# Side-chain replacements in a nanobody against an archaeal nucleotidyl transferase

The target, a nucleotidyl transferase from Archaea: MKAIILAGGRGKRLKPVTDYVPKPLVPIKNIPIIEWQIRYLKKFGIKEVIICTGYKTEMIENHLNMKDIGIKIKFSIEKTPLGTGGAIKKAGKMINEKSFFVLNGDTITNIDLKKLQKKKNAIAAIELRTKYGILETDDDKILNFREKKEISDTWMNAGIYHLEKTVLKELPDKGDIEKTVFPKYAKKGTLNTVKFKNTKWYSVDSFKDMEECALEIEKIIK

The starting nanobody, numbered sequentially along its chain: QLQLQESGPGLVKPSETLSLTCTVSGGSSDSRLRFVGWIRQPPGKGLEWIGHILSTDFIFYNPSLENRVTISVDTSKNQFSLKLSSVTAADTAVYYCARIDYEEGAFDHRGQGTLVTVSS

Co-folded model of the target and the binder:
Amino acid sequence: MKAIILAGGRGKRLKPVTDYVPKPLVPIKNIPIIEWQIRYLKKFGIKEVIICTGYKTEMIENHLNMKDIGIKIKFSIEKTPLGTGGAIKKAGKMINEKSFFVLNGDTITNIDLKKLQKKKNAIAAIELRTKYGILETDDDKILNFREKKEISDTWMNAGIYHLEKTVLKELPDKGDIEKTVFPKYAKKGTLNTVKFKNTKWYSVDSFKDMEECALEIEKIIK
Amino acid sequence: QLQLQESGPGLVKPSETLSLTCTVSGGSSDSRLRFVGWIRQPPGKGLEWIGHILSTDFIFYNPSLENRVTISVDTSKNQFSLKLSSVTAADTAVYYCARIDYEEGAFDHRGQGTLVTVSS
Repeated sequence: MKAIILAGGRGKRLKPVTDYVPKPLVPIKNIPIIEWQIRYLKKFGIKEVIICTGYKTEMIENHLNMKDIGIKIKFSIEKTPLGTGGAIKKAGKMINEKSFFVLNGDTITNIDLKKLQKKKNAIAAIELRTKYGILETDDDKILNFREKKEISDTWMNAGIYHLEKTVLKELPDKGDIEKTVFPKYAKKGTLNTVKFKNTKWYSVDSFKDMEECALEIEKIIK
Repeated sequence: QLQLQESGPGLVKPSETLSLTCTVSGGSSDSRLRFVGWIRQPPGKGLEWIGHILSTDFIFYNPSLENRVTISVDTSKNQFSLKLSSVTAADTAVYYCARIDYEEGAFDHRGQGTLVTVSS
């Protein structure tokens, strides 16, 4: 089983640090985000990881090539932004297996890949999270105020996919999978999901996200 | 008004440890040592990020330097330090302590800089 990590973004909200170091190499608890992600994949028996790179690719390659992480690492280098669909299609040329995982480059989680693997062309889903307080109302009255809680039974894309190899031929050379293949498959009824409750999930996009993730990351990824 | 000032030796021999201190004055005592850290500029090159303190309990480093770099905090003196071990000529640079403006995404305050030369 192989996995693709989509690690080509600029990481604007971690500026100015990401002006000097690509986001995959920004550390949490002194370990780069990308290494945490590789440890997670290795825990689930992934034997090979293909890392999609764009911004500051050489730094990422040099860092990972100097370490023995105990998993085979290959790079899919994008000279121009291809979007998520284009990135997966290009990296997918290195995949001979019938299916593979895709992980967004900013995601730190304990989502169980064994459960996700049971569905073809599946998106991992978690309950929707808000940055703001949640109001339960009756007309103009507030009945309950909840601070930064998961919204029950409303599901969001967790940025982790289990895809059949046949998806690769339907992906664009340039463009996002979220705007092309996923809507198309949803209309056909062939896009699946696996829902996860009571899981830890972070999208590391800001220094606040880094601090919050750091408090739990060793418990999330052993 | 927040001020940062570097101090330490300007000359270090190869294989030894480069040691600098930044003294922070002004600003709120609660945030004075938050989002502060070190950057450097080698001769004729761009700035290189070394590491920063998000909080006194959370310090993060450039992965390319992580095995040689230590940043320490002394809250009683409003100081933080840089130690870079096993230096070579490649570590010759102007070293700055600096603060990240969380909202602007830039280094909004930095010291005057101190040149550290690694030479026999």

All complexes described here were modelled, and every binding outcome is a prediction drawn from them rather than a measurement.

## CDR1 and CDR3 near target E211 and P16

R34Q, in CDR1, gave a poorer predicted binder than the starting design, which remained the parent, meaning the best design so far. Binder R34 had formed a salt bridge with target E211, and with glutamine the nanobody could not be placed reliably. Glutamine is shorter and neutral, so the lost charge pairing was a likely cause.

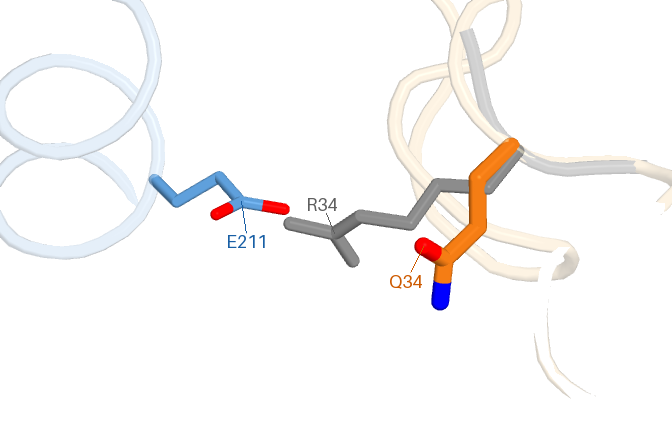
R34Q laid onto the parent's pose beside target E211, with the old side chain gray, the new one orange and the target's residues blue. Throughout, dashed lines are the polar contacts of just the one model drawn; the text goes by what most predictions agree on, which may be fewer bonds.

A106F, in CDR3, scored below the parent. The alanine had only grazed target P16, and the mutant had no dependable binding arrangement. A light contact need not mean spare room, and the phenyl ring may have been too large here.

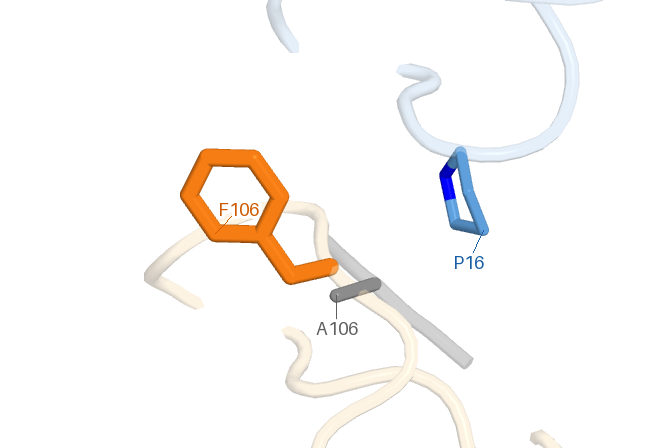
A106F near target P16.

## The loops around target F207

The predicted effect of F60Y+I100Y was negative. In CDR2, F60 had rested against target V17, P27, F207 and M210, while I100 in CDR3 had met target P16 and F207. The mutant's placement was uncertain. Added bulk and hydroxyl groups could suit this nonpolar surface poorly, although neither replacement could be blamed individually.

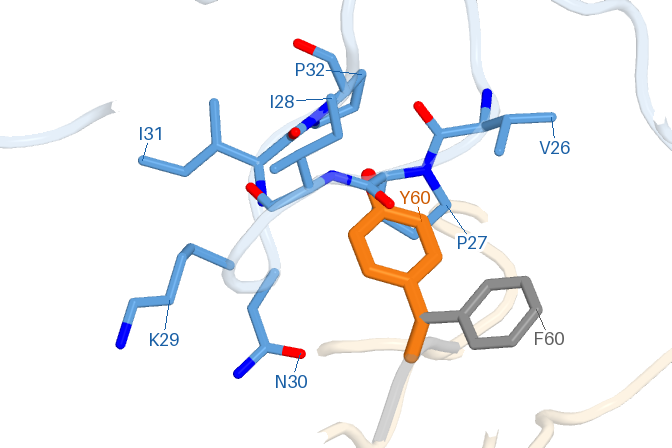
F60Y laid onto the parent's pose, with target residues V26 through P32.

F60L+Y102K made a far better predicted binder and became the parent. L60 kept the contacts with target P27, F207 and M210 but gave up V17. In CDR3, Y102 had leaned on target F207, whereas K102 made backbone-to-backbone hydrogen bonds with target F207 and K208 and lay against K208, despite their like charges.

The whole pose shifted. Binder F35 gained target K208 and E211, and framework W49 exchanged target V21 for P16, while binder L47 lost target Y20 and binder L54 lost target E211. The gain may have come from this reseating, but it could not be assigned to either replacement alone.

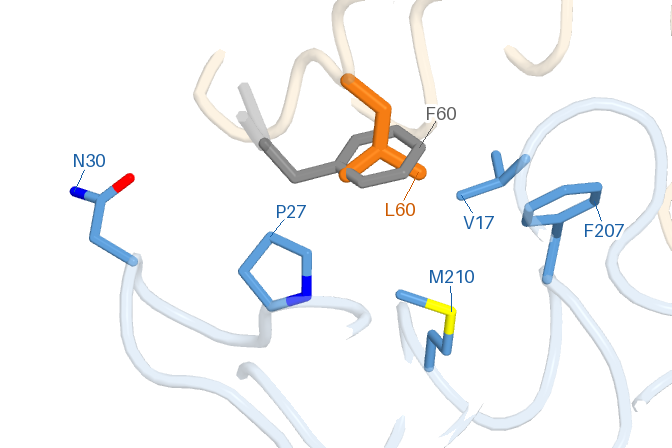
F60L among target V17, P27, N30, F207 and M210.

F35Y+L60M scored below the new parent. In CDR1, Y35 gained a hydrogen bond to target E211 but lost contact with K208. M60 retained target P27 and F207 without M210, and binder H52 came away from target F207. The new hydrogen bond apparently did not repay the lost packing, though the share of each replacement was unresolved.

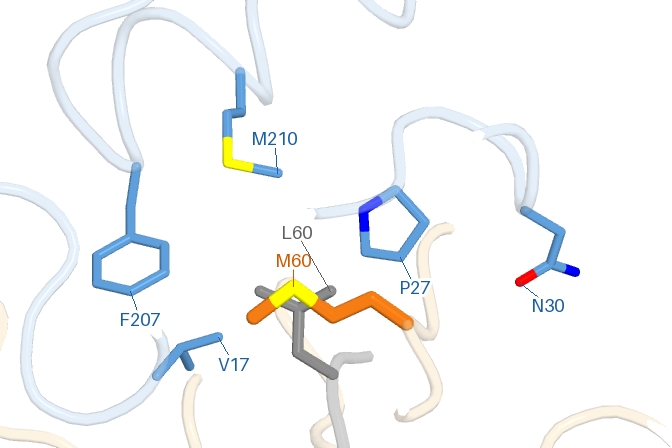
L60M with target V17, P27, N30, F207 and M210.

F35K had a strongly negative predicted effect. The binder's phenylalanine had lain across target F207, K208 and E211, and no trustworthy pose emerged without it. Lysine might in principle pair with E211, but it removed a broad, flat surface and introduced a positive charge near K208, either of which could have mattered.

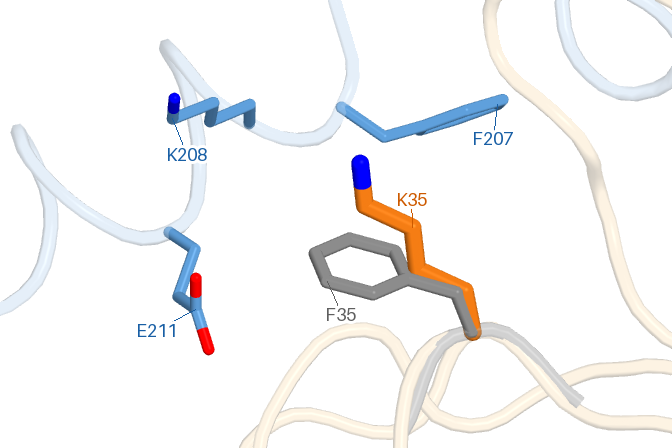
F35K laid onto the parent's pose, facing target F207, K208 and E211.

## CDR3 at the target's basic loop, and CDR2 at its helix

E104D, in CDR3, scored far below the parent. E104 had only brushed target K12 and R13, and D104 likewise brushed these and K15. The clearer changes lay elsewhere: binder A106 lost its backbone hydrogen bond to target K15, binder F35 lost target K208, and binder H52 lost target F207. Since the charge was unchanged, the shorter side chain may have altered how the loop sat.

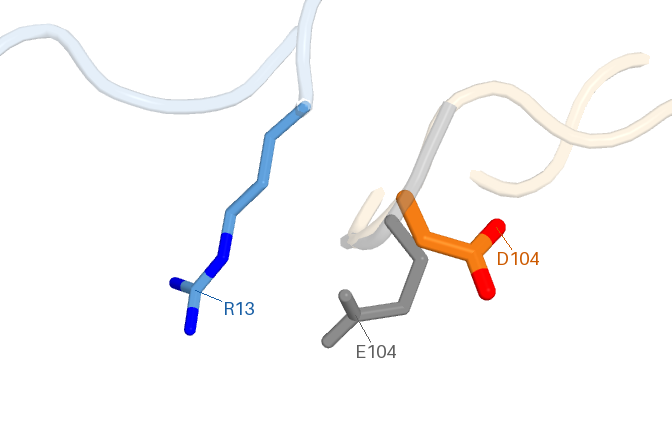
E104D beside target R13.

L54I+E104D scored about level with the parent and was not carried forward. In CDR2, I54 kept the leucine's contact with target F207 and traded M210 for E211. D104 again skimmed target K12, R13 and K15, and the bond from binder A106 to target K15 again disappeared. Target Y20 gained a hydrogen bond from framework N62 and lost a backbone one with framework W49. Given the result for E104D alone, L54I appeared to offset its cost.

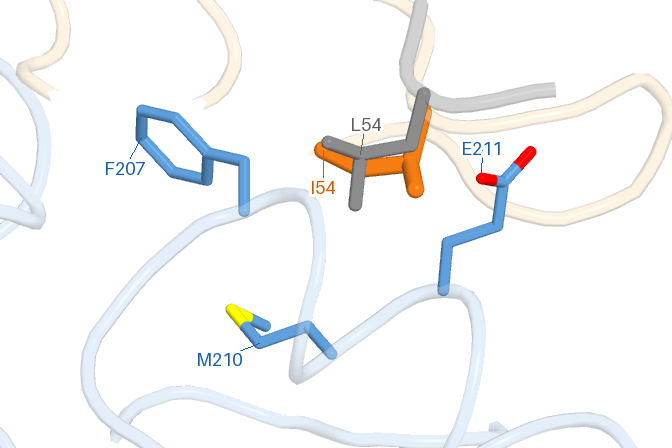
L54I with target F207, M210 and E211.

## Along the target helix from F207 to E211

K102E gave a poorer predicted binder. Glutamate removed the like-charge pairing with target K208, yet formed no salt bridge in its place. The backbone hydrogen bonds to target F207 and K208 vanished, leaving E102 in faint contact with F207. Binder L54 gained target E211, but binder F35 lost it and binder N62 lost target Y20. Backbone alignment seemed to matter more than the nearby charge.

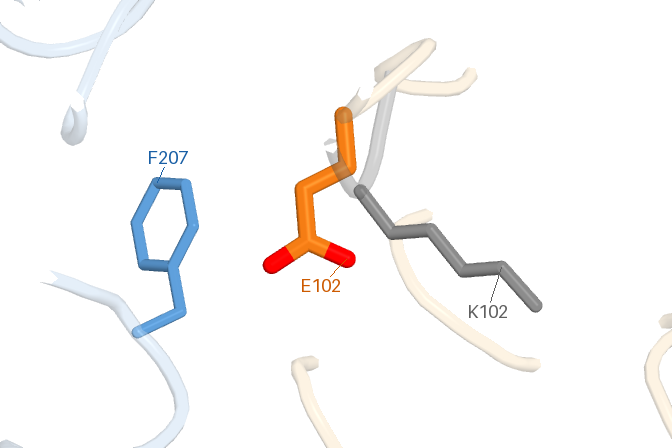
K102E near target F207, with the parent laid onto the mutant's pose.

For L60I, the predicted effect was strongly negative. Leucine had fitted against target P27, F207 and M210, whereas the mutant could not be positioned with confidence. The two side chains are isomers, but isoleucine branches closer to the backbone, suggesting that shape counted here as well as hydrophobicity.

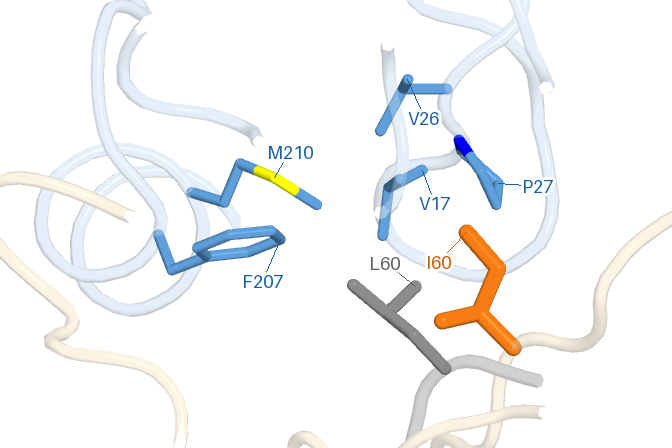
L60I among target V17, V26, P27, F207 and M210.

L54I on its own scored above the parent and was carried forward. As before, the side chain stayed on target F207 and switched from M210 to E211. Branching near the backbone may have fitted this part of the helix more closely, so the same exchange had opposite effects at binder positions 54 and 60.

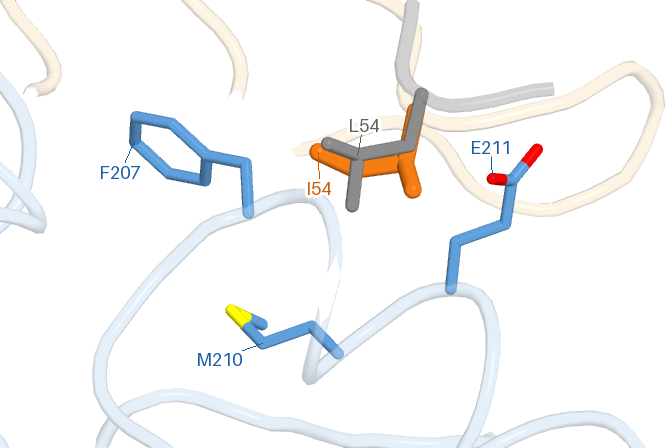
L54I alone, beside target F207, M210 and E211.

F35I+E104I was a far poorer predicted binder than the updated parent. F35 had covered target F207, K208 and E211, and E104 had sat at the fringe of target K12 and R13. The mutant yielded no reliable complex. Losing either the ring or the acid could have been responsible, as both positions had already been sensitive to single replacements.

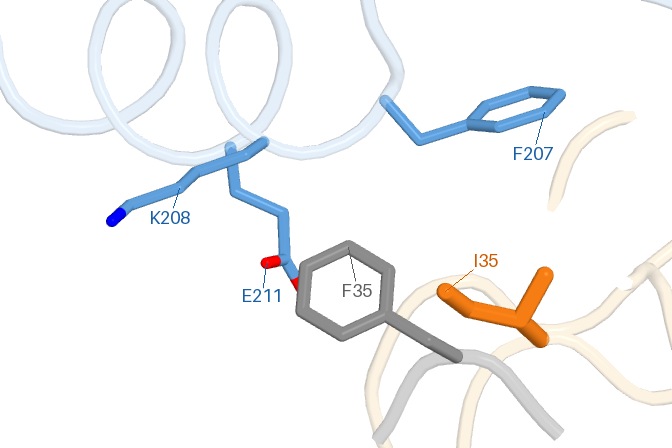
F35I with target F207, K208 and E211.

R34Y+I54M scored far below the parent. Tyrosine could not reproduce the salt bridge from binder R34 to target E211, and a flexible methionine replaced the branched side chain that had met target F207 and E211. The pose was left undetermined. The result agreed with R34Q in suggesting a need for the charge, although I54M may have contributed.

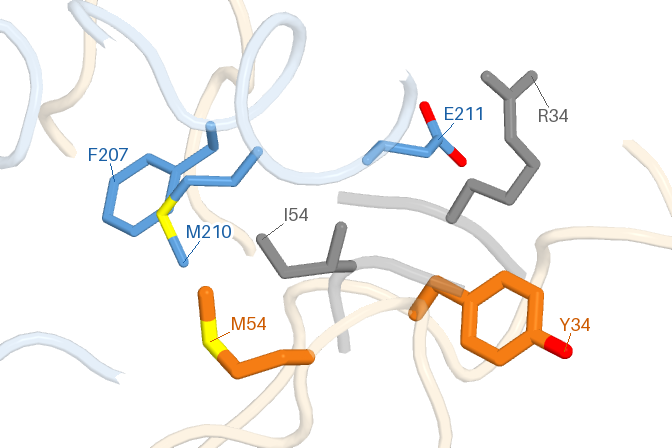
R34Y+I54M near target F207, M210 and E211.

## CDR3 between target K208 and K15

K102E, now made in the parent carrying I54, again had a negative predicted effect. E102 rested on target F207, but the backbone hydrogen bonds were gone. Binder S55 gained a hydrogen bond to target E211, which binder F58 also reached. Meanwhile binder F35 lost target K208 and E211, and binder W49 exchanged target P16 for V21. The added contacts apparently did not compensate for these losses.

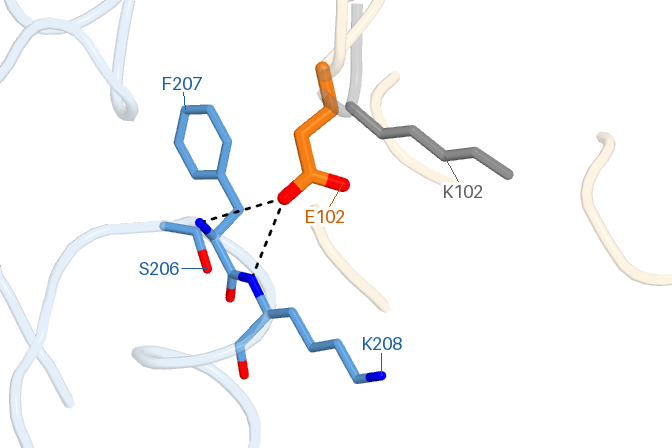
K102E with target S206, F207 and K208, the parent laid onto the mutant's pose.

A106G produced a better predicted binder, which became the parent. Both alanine and glycine made a backbone hydrogen bond with target K15, so the contacts did not explain the gain. Removing the methyl group may have eased crowding or freed the backbone, consistent with the earlier result for bulky phenylalanine.

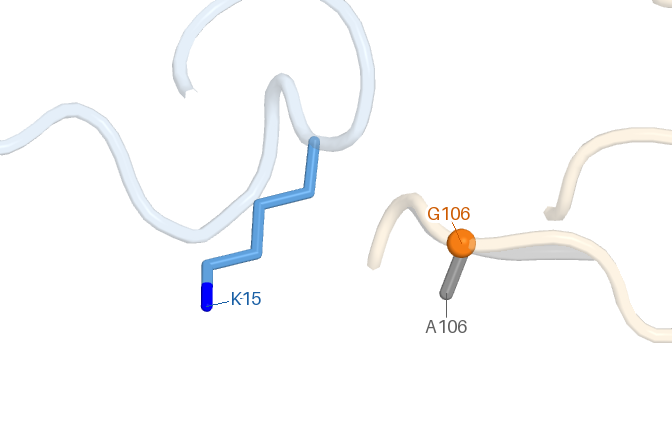
A106G beside target K15.

I100V+E103D was roughly neutral in predicted effect, and the parent was retained. The smaller V100 kept target F207 but lost P16. Binder E103 had formed salt bridges with target K131 and K208, whereas D103 made only glancing contact with target R13, S206 and K208. Why these losses cost so little was not evident from the contacts.

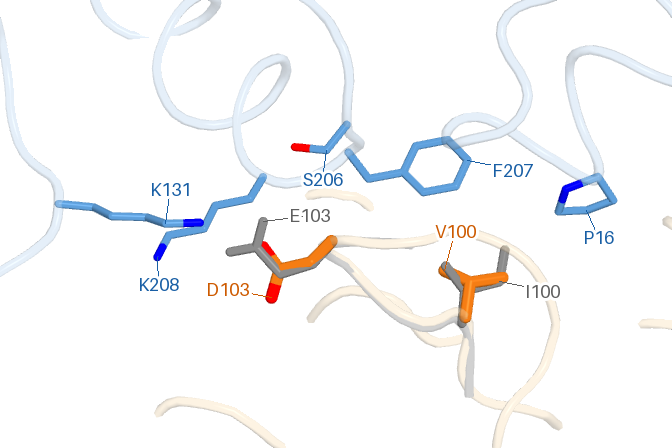
I100V+E103D with target P16, K131, S206, F207 and K208.

## The whole interface

The best design overall carried L54I+F60L+Y102K+A106G. It was a far better predicted binder than the start, and its interface was modelled with confidence.

Its sequence: QLQLQESGPGLVKPSETLSLTCTVSGGSSDSRLRFVGWIRQPPGKGLEWIGHIISTDFILYNPSLENRVTISVDTSKNQFSLKLSSVTAADTAVYYCARIDKEEGGFDHRGQGTLVTVSS

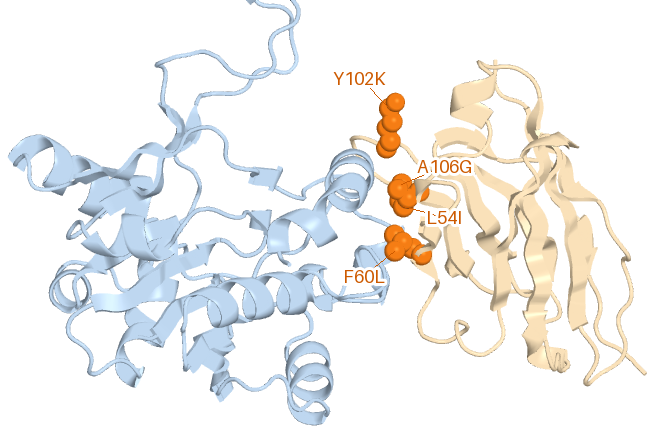
The final complex, with the target pale blue, the binder pale orange and the side chains that differ from the start as orange spheres.

The predictions favored a binder that surrounded target F207 with closely fitting side chains, supplied by F35, H52, I54, L60 and I100. The preferred choices were phenylalanine at 35, isoleucine at 54 and leucine at 60, the last introduced together with K102. Binder W49, F58 and F107 extended this largely nonpolar surface over target P16, V17, Y20, P27 and M210.

Around that core, the predictions favored arginine at binder position 34 for target E211, lysine at 102 with its backbone bonded to target F207 and K208, and glutamate at 104. Glycines at 105 and 106 bonded to the backbone of target R13 and K15. Shortening binder positions 100 and 103 together was tolerated.

The replacements to avoid, on the evidence of single mutants, were glutamine at 34, lysine at 35, isoleucine at 60, glutamate at 102, aspartate at 104 and phenylalanine at 106. Matching charge or hydrophobicity was not enough in these models, which also appeared to favor a precise side-chain shape and intact CDR3 backbone hydrogen bonds.